# A nanobody against a fungal BolA-like protein

The target was a BolA-like protein from a fungus of uncertain classification. Its binding site combined β-strands, neighbouring loops and some helical surface. All structures and binding effects described here came from computer models rather than experiments.

Target sequence: MFAQLRQIARTSVPRASAQKLFYSTESMNAGEKLLFNKLKEQFTPSSLHVHDISGGCGSMYAIEIVSKNFEGLSLVKQHRLVTEFLAEDIKQMHGIQLKTSAK

Starting nanobody: QVQLQESGGGLVEAGGSLRLSCLGSGLVDSLNAMGWFRQAPGKEREFVASISWTGGRTNYADSVKGRFTISRDNAKNTVYLQMSSLKPEDTAVYYCAGMYLVGPFVWGQGTQVTVSS

The predicted pose of the binder on its target:
């Protein structure tokens, strides 16, 4: 068994495995990417858009999120799930426009 | 519910100054922040400045930092934009915005600012 040789070859993982994150994140600023990644991990959405509408200041965002986690919930409750998850982030903002749906 | 009215726009020479006012009426205390956006012909509406309603925290677009100052007068339900060192590229319709912490923004009707070279 050549576990050491396999170990060495595995540590030289091809550049392809380090390829760029999805095209949807290439045009996003750092604040948008941070919120996008947090929401993606928490809600496993089928559709997610995060846009800084404050010209890059990070003080205002528009967020659209489609997630099965919202099934059976009223719009108010869907919004509450997102706003409670982002509670500390929202404290740093002047405003957020939020659109949620289950499908 | 909340209504916003801008005033103070006009024609000004490059290097000049102008102060915009935004009067809020209705349930203004329900807002989290107020601010200014602008739209030049053929361009998208863009953020200029904002100020929190209670805490006085301010944010500015990079293009106006050091030249524009946002301020507020709670007694008059009014937000001001003091514009200095104006440039022709500042020419736009300036819109006041009322911002709930979460929810749709409230917009004024806009006031024209024209900076001549």
């Amino acid at each position: 068994m050549f576990a050491q040789l396999r170990q060495i070859a595995r540590t030289s993982v091809p550049r392809a495995s380090a390829q760029k994150l999805f095209y949807s994140t290439e045009s996003m600023n750092a604040g948008e990417k941070l919120l996008f990644n947090k929401l993606k991990e928490q809600f496993t959405p089928s559709s997610l858009h995060v846009h800084d509408i404050s010209g890059g200041c990070g003080s205002m965002y528009a967020i659209e999120i489609v997630s099965k986690n919202f099934e059976g919930l009223s719009l108010v409750k869907q919004h509450r799930l997102v706003t409670e998850f982002l509670a500390e982030d929202i404290k740093q903002m002047h405003g957020i426009q939020l659109k949620t749906s289950a499908k | 519910q909340v209504q916003l009215q801008e005033s103070g726009g006009g024609l000004v020479e490059a290097g000049g100054s102008l102060r915009l006012s935004c009067l809020g009426s209705g349930l203004v205390d329900s807002l989290n922040a107020m601010g200014w956006f602008r739209q030049a012909p053929g361009k998208e509406r863009e953020f200029v400045a904002s100020i929190s309603w209670t805490g006085g925290r301010t944010n500015y677009a990079d293009s106006v930092k050091g030249r524009f100052t946002i301020s507020r007068d709670n007694a008059k339900n009014t937000v001001y934009l003091q514009m200095s060192s104006l440039k022709p590229e500042d020419t736009a319709v300036y819109y006041c915005a009322g911002m709930y912490l979460v929810g749709p923004f409230v917009w004024g009707q806009g006031t024209q600012v024209t900076v001549s070279s």

Numbering is sequential along each chain, without an antibody scheme. Each variant was built from and compared with the reference, the best design up to that point.

## The loops around the target's His94

In the starting binder, Asn32 of CDR1 hydrogen-bonded to the backbone of the target's His94, and Ser50 of CDR2 also bonded to that histidine. The N32S/S50Y variant was predicted to bind less avidly than the reference. It had no reliable pose. A shorter side chain at 32 may have fallen short, or the tyrosine may have crowded the histidine.

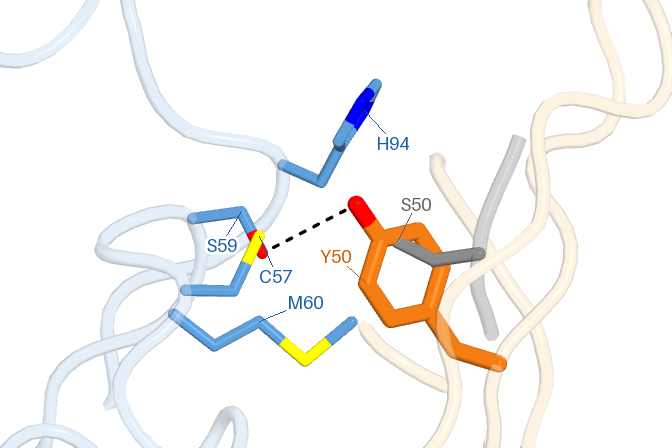
S50Y near the target's Ser59, Met60 and His94, with the old side chain gray, the new one orange and target residues blue. These views use one predicted model apiece and draw its polar contacts as dashes; a bond that most other predictions lack is treated as absent in the text.

S52R/R57L changed two CDR2 residues: Ser52, which rested against His94, and Arg57, which grazed the target from Lys91 to His94. The computed consequence was roughly preserved binding. The model could not place this variant with confidence, however, so it was weak evidence of tolerance, and the reference stayed.

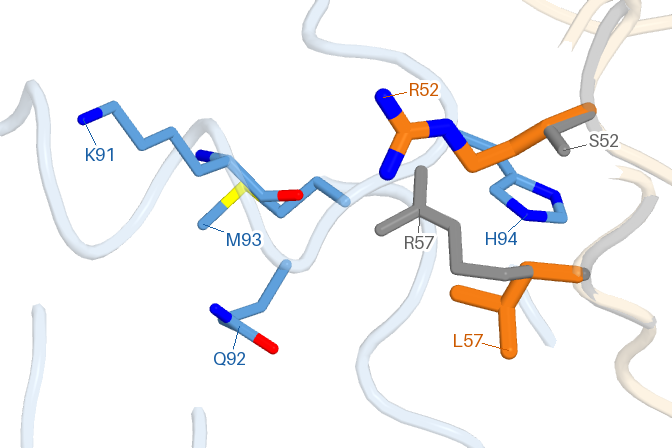
S52R/R57L beside target residues Lys91 to His94.

N32E on its own replaced the amide that bonded to the His94 backbone. It impaired predicted binding and left the pose uncertain. Glutamate is longer than asparagine, is charged and cannot donate a hydrogen bond, any of which could have spoiled that contact.

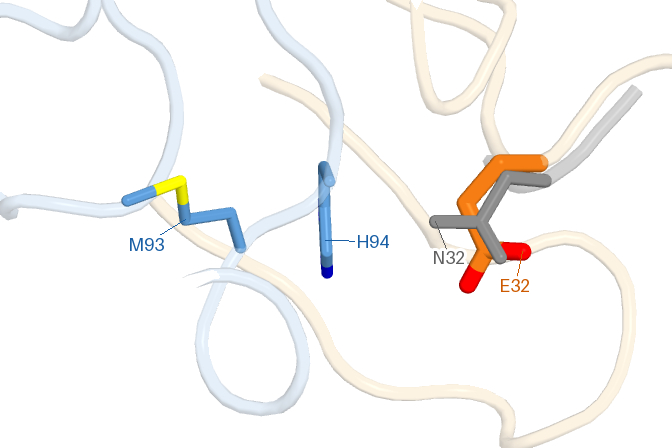
N32E with the target's Met93 and His94.

S50G removed the hydroxyl that bonded to His94. This variant was expected to bind about as well as the reference and was not kept. Gly50 only brushed the histidine, which suggested that the serine's hydrogen bond had contributed little.

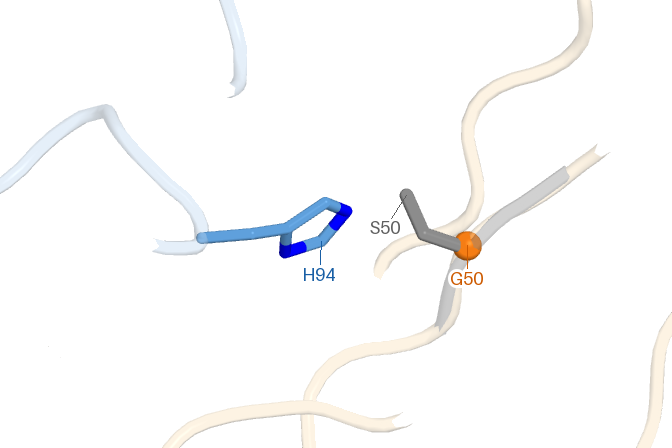
S50G next to the target's His94.

## CDR3 and the target strand

L101Y altered a CDR3 leucine whose side chain lay against the target's Ile90 and whose backbone paired with Ile96 in a strand. The predicted consequence was weaker binding, with no dependable pose. A rigid ring with a polar tip probably fitted this hydrophobic spot less well than leucine.

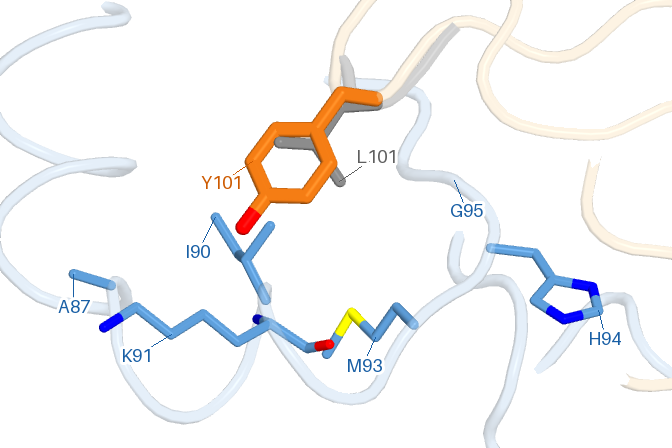
L101Y among the target's Ile90, Lys91, Met93 and His94.

The binder's Gly103 also made a main-chain hydrogen bond with Ile96. Introducing G103S reduced the modelled affinity, and no clear binding mode emerged. Serine retains the same bonding groups in its backbone, so the likely problem was a lack of room or the loss of a conformation that favors glycine.

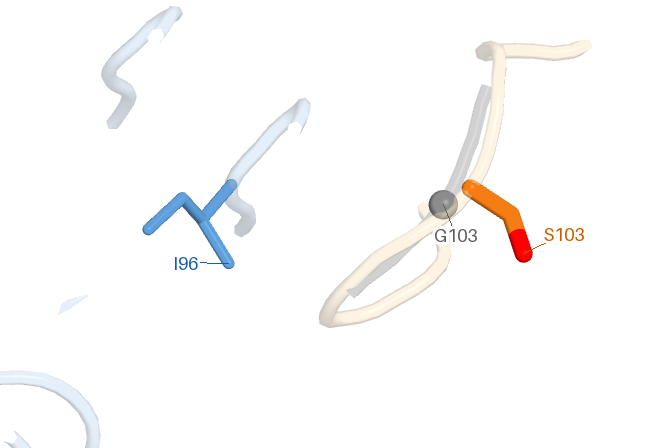
G103S beside the target's Ile96.

S52Y/F105Y changed the serine against His94 and a CDR3 phenylalanine that covered the target's Ile53, Met60 and Gln97. The variant was predicted to bind less tightly than the reference. Its placement was unresolved, and either the added bulk at 52 or the new hydroxyl at 105 could have been responsible.

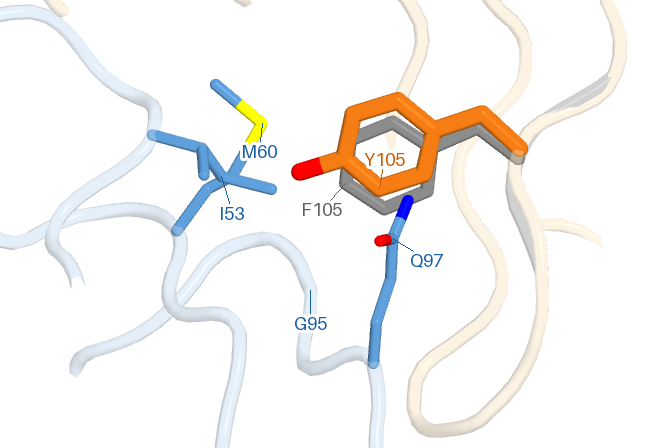
F105Y with the target's Ile53, Met60 and Gln97.

L101F put a nonpolar ring in place of the leucine against Ile90. The computed result was weakened binding, again without a trustworthy pose. Since phenylalanine and tyrosine both did worse, the ring's size or shape was a better explanation than tyrosine's hydroxyl.

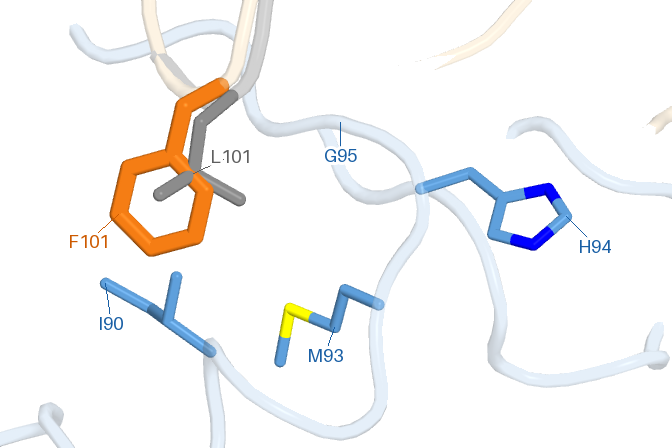
L101F near the target's Ile90, Met93 and His94.

N32K/G103T replaced the asparagine bonded to the His94 backbone and the glycine paired with Ile96. Together they impaired binding in the prediction, and the complex was poorly defined. The β-branched threonine may have repeated serine's problem at 103, though the long, charged lysine could also have contributed.

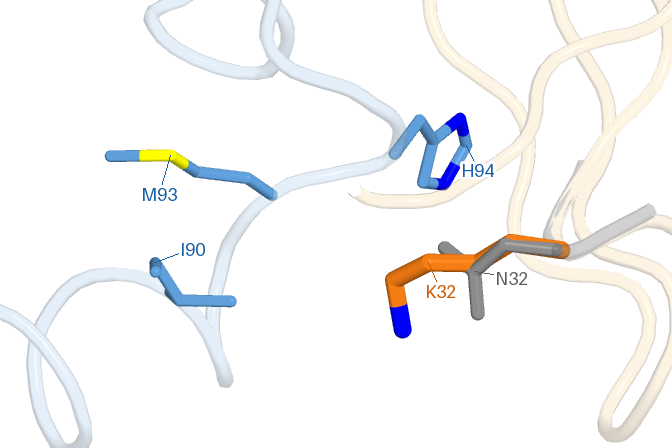
N32K with the target's Ile90, Met93 and His94.

L101W/V102N changed the leucine on Ile90 and the adjacent valine, which nestled against the target's Thr83, Ile96 and Leu98. This variant was expected to bind less avidly than the reference. No convincing pose was found. Tryptophan was larger still than the earlier rings, and asparagine brought a polar amide to a mostly nonpolar patch, so both were plausible causes.

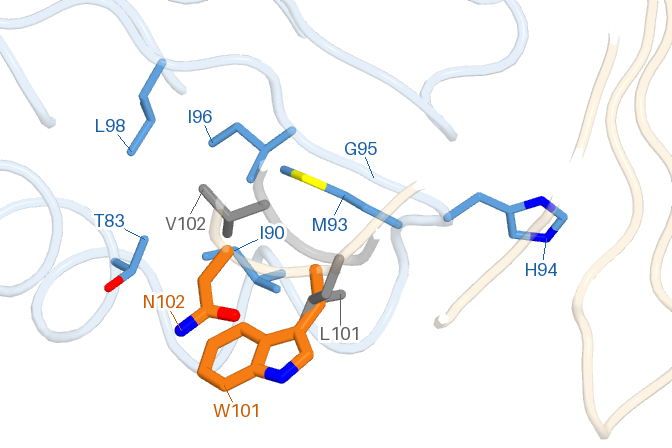
L101W/V102N facing the target's Thr83, Ile90, Ile96 and Leu98.

R57N/F105T replaced the arginine skimming the target's Lys91 to His94 and the phenylalanine over Ile53, Met60 and Gln97. Predicted binding was essentially preserved, and the reference was retained. Asn57 hydrogen-bonded to His94 and Thr105 to Gln97, while the ring's packing was lost, as was the contact of framework Phe47 with the target's Met60. The polar gains may have offset the hydrophobic losses.

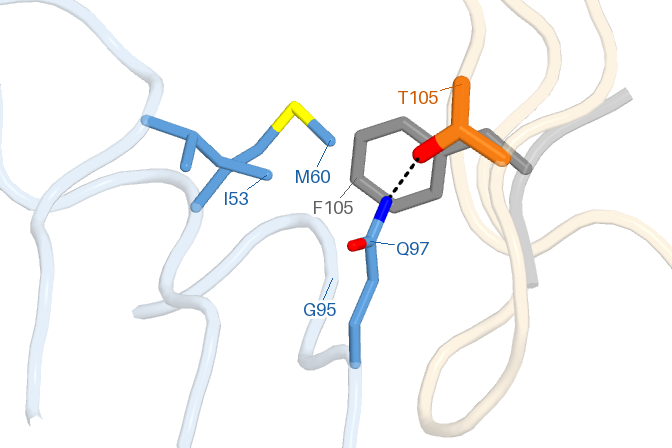
F105T near the target's Ile53, Met60 and Gln97.

V102L added one carbon to the side chain lying against Thr83, Ile96 and Leu98. It lowered the predicted affinity and gave an unreliable pose. Leucine is also hydrophobic, so the site probably depended on valine's compact shape, or on the preference of β-branched residues for an extended backbone.

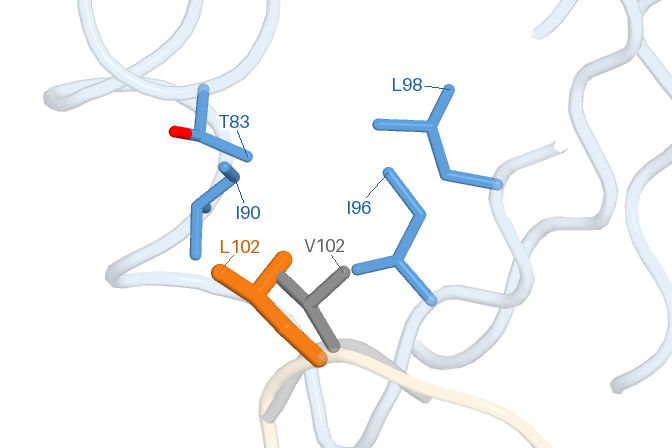
V102L with the target's Thr83, Ile96 and Leu98.

L101A/G103F changed both residues that paired with the Ile96 backbone, including the leucine on Ile90. The variant was modelled as a weaker binder than the reference, with no settled position on the target. Alanine may have left Ile90 uncovered, and a ring at 103 would be hard to accommodate if even serine was unfavorable. Their effects could not be separated.

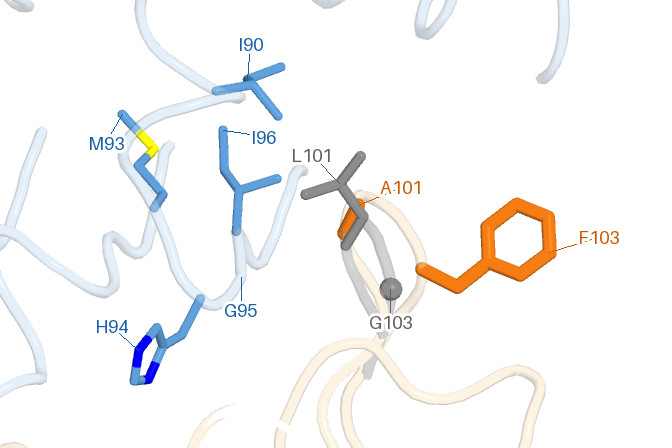
L101A/G103F alongside the target's Ile90, Gly95 and Ile96.

I51N/V102M replaced a CDR2 isoleucine in marginal contact with His94 and the valine against Thr83, Ile96 and Leu98. The expected consequence was weakened binding, and the pose was doubtful. Methionine may have been too long. However, residue 51 usually points into a nanobody's core, where asparagine could have unsettled CDR2.

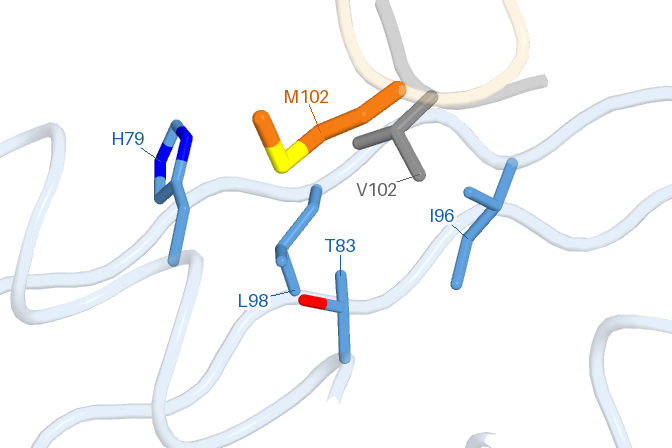
V102M among the target's His79, Thr83, Ile96 and Leu98.

## The Met60 and His94 surface and its rim

A33Y/M99F put rings in place of the binder's Ala33, against His94, and Met99, against the target's Met60. The pair impaired computed binding, and the model found no secure arrangement. One or both rings were probably too bulky for this part of the interface.

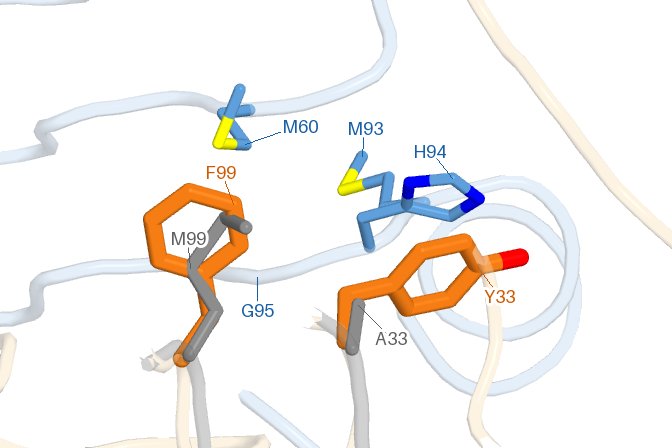
A33Y/M99F with the target's Met60, His94 and Gly95.

S50D/F105I replaced the serine bonded to His94 and the phenylalanine over Ile53, Met60 and Gln97. This variant was predicted to bind far more avidly and became the reference. Asp50 packed against His94 and hydrogen-bonded to both it and the target's Ser59. Ile105 gave up Ile53 but kept Met60 and Gln97, and its backbone now bonded to Gln97.

A short carboxylate is well suited to accepting hydrogen bonds from an imidazole and a hydroxyl, and the smaller isoleucine may have let CDR3 settle closer to the strand. Neither substitution was tested alone, so the credit belonged to the pair.

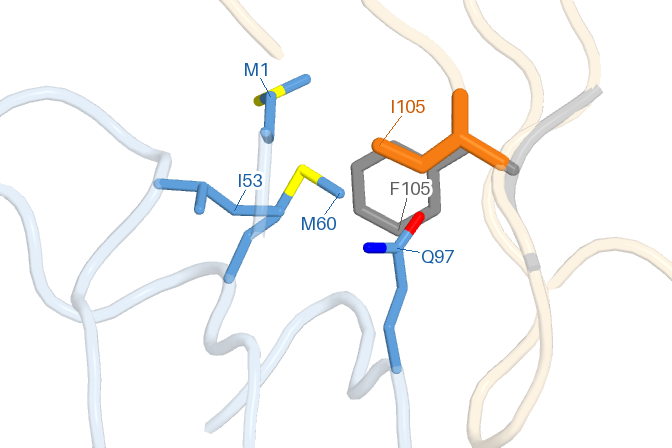
F105I beside the target's Ile53, Met60 and Gln97.

On this new background, D29S/W53R changed the binder's Asp29 in CDR1 and Trp53 in CDR2, neither of which touched the target consistently. The predicted consequence was strengthened binding, and both were carried forward. Ser29 and Arg53 made no lasting contacts either, so the interface did not explain the gain. An effect of the more positive charge or of loop shape was possible.

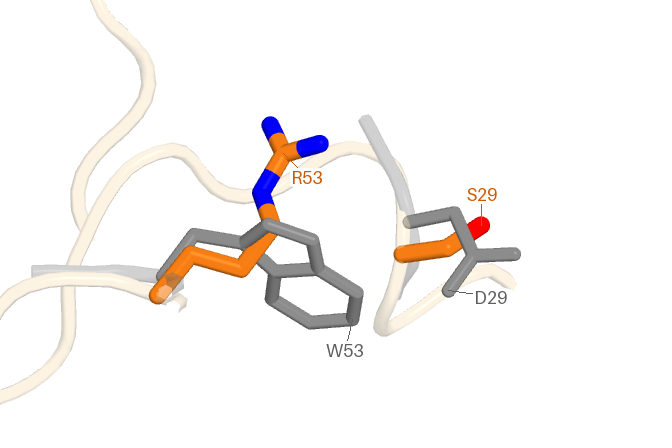
D29S/W53R, with no target residue close enough to be drawn.

Y100F/P104S altered two CDR3 residues in light contact with the target, Tyr100 near His94 to Ile96 and Pro104 near Gln97. The pair impaired modelled binding and was dropped. The new residues made the same glancing contacts, which left the loss unexplained. The proline's rigidity or the tyrosine's hydroxyl may have helped to hold the loop in shape.

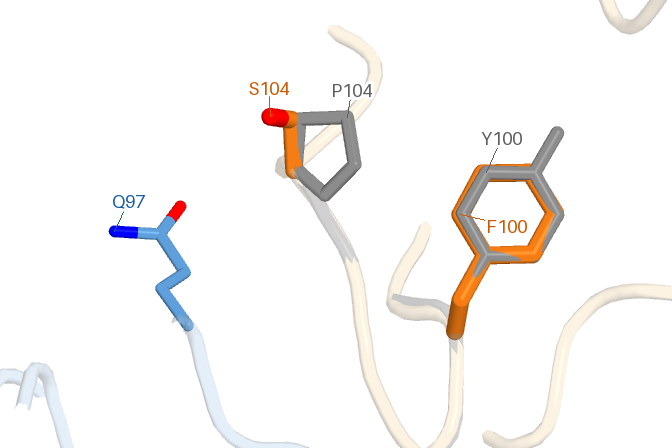
Y100F/P104S with the target's Gln97.

M99I replaced the flexible methionine lying against the target's Met60. The variant was expected to bind more tightly than the reference and took its place. Ile99 kept the Met60 contact and also packed against His94. Its compact, branched side chain probably filled the space between them better.

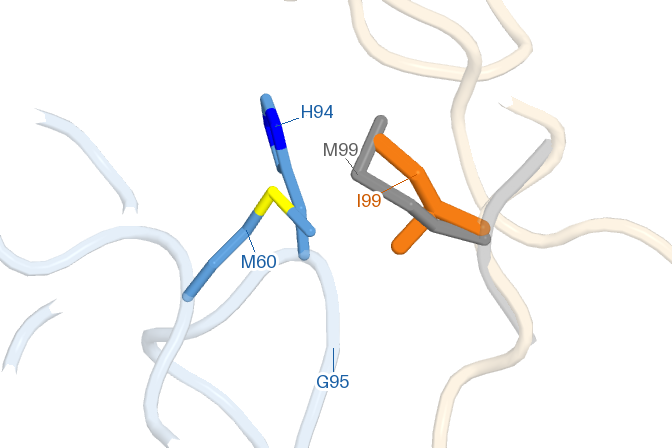
M99I with the target's Met60, His94 and Gly95.

## The assembled interface

The best design carried D29S/S50D/W53R/M99I/F105I. It was predicted to bind far better than the starting nanobody, and its interface was modelled with confidence.

Final nanobody: QVQLQESGGGLVEAGGSLRLSCLGSGLVSSLNAMGWFRQAPGKEREFVADISRTGGRTNYADSVKGRFTISRDNAKNTVYLQMSSLKPEDTAVYYCAGIYLVGPIVWGQGTQVTVSS

Some unchanged binder residues had different contacts in this complex. Arg57 bonded to the backbone of the target's Gln92, and Asn59 lay against Cys57 instead of bonding to His94. Val102 no longer packed against Leu98. In the framework, Phe47 rested on the target's Ser54 and Gly55, while Phe37 remained on Met60.

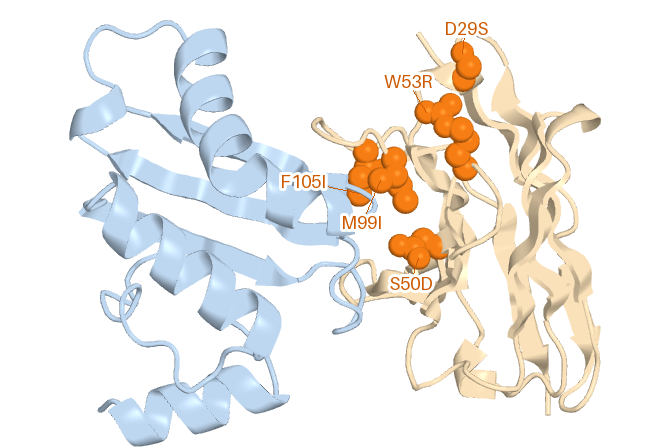
The whole final complex, with the target pale blue, the binder pale orange and side chains that differ from the start as orange spheres.

## What this target wants

The predictions favored surrounding the target's His94 with small or compact side chains. Asn32 bonded to its backbone, Ala33, Ser52 and Ile99 packed against it, and Asp50 linked it to the target's Ser59. The target's Met60 was best served by hydrophobic cover from Phe37, Ile99 and Ile105, although the gain at 105 was seen only together with Asp50.

They also favored a CDR3 that paired its backbone with the target's Ile96 and Gln97. This called for leucine at 101 against Ile90, valine at 102 against Thr83 and Ile96, and glycine at 103, with Tyr100 and Pro104 best left in place. Ser29 and Arg53 helped as a pair without any evident contact.

The clearest things to avoid, each predicted to weaken binding on its own, were tyrosine or phenylalanine at 101, leucine at 102, serine at 103 and glutamate at 32. Every variant that introduced an aromatic ring at the interface fared worse, though many carried a second substitution. Overall, the models preferred close-fitting aliphatic side chains and short hydrogen-bonding groups to added bulk.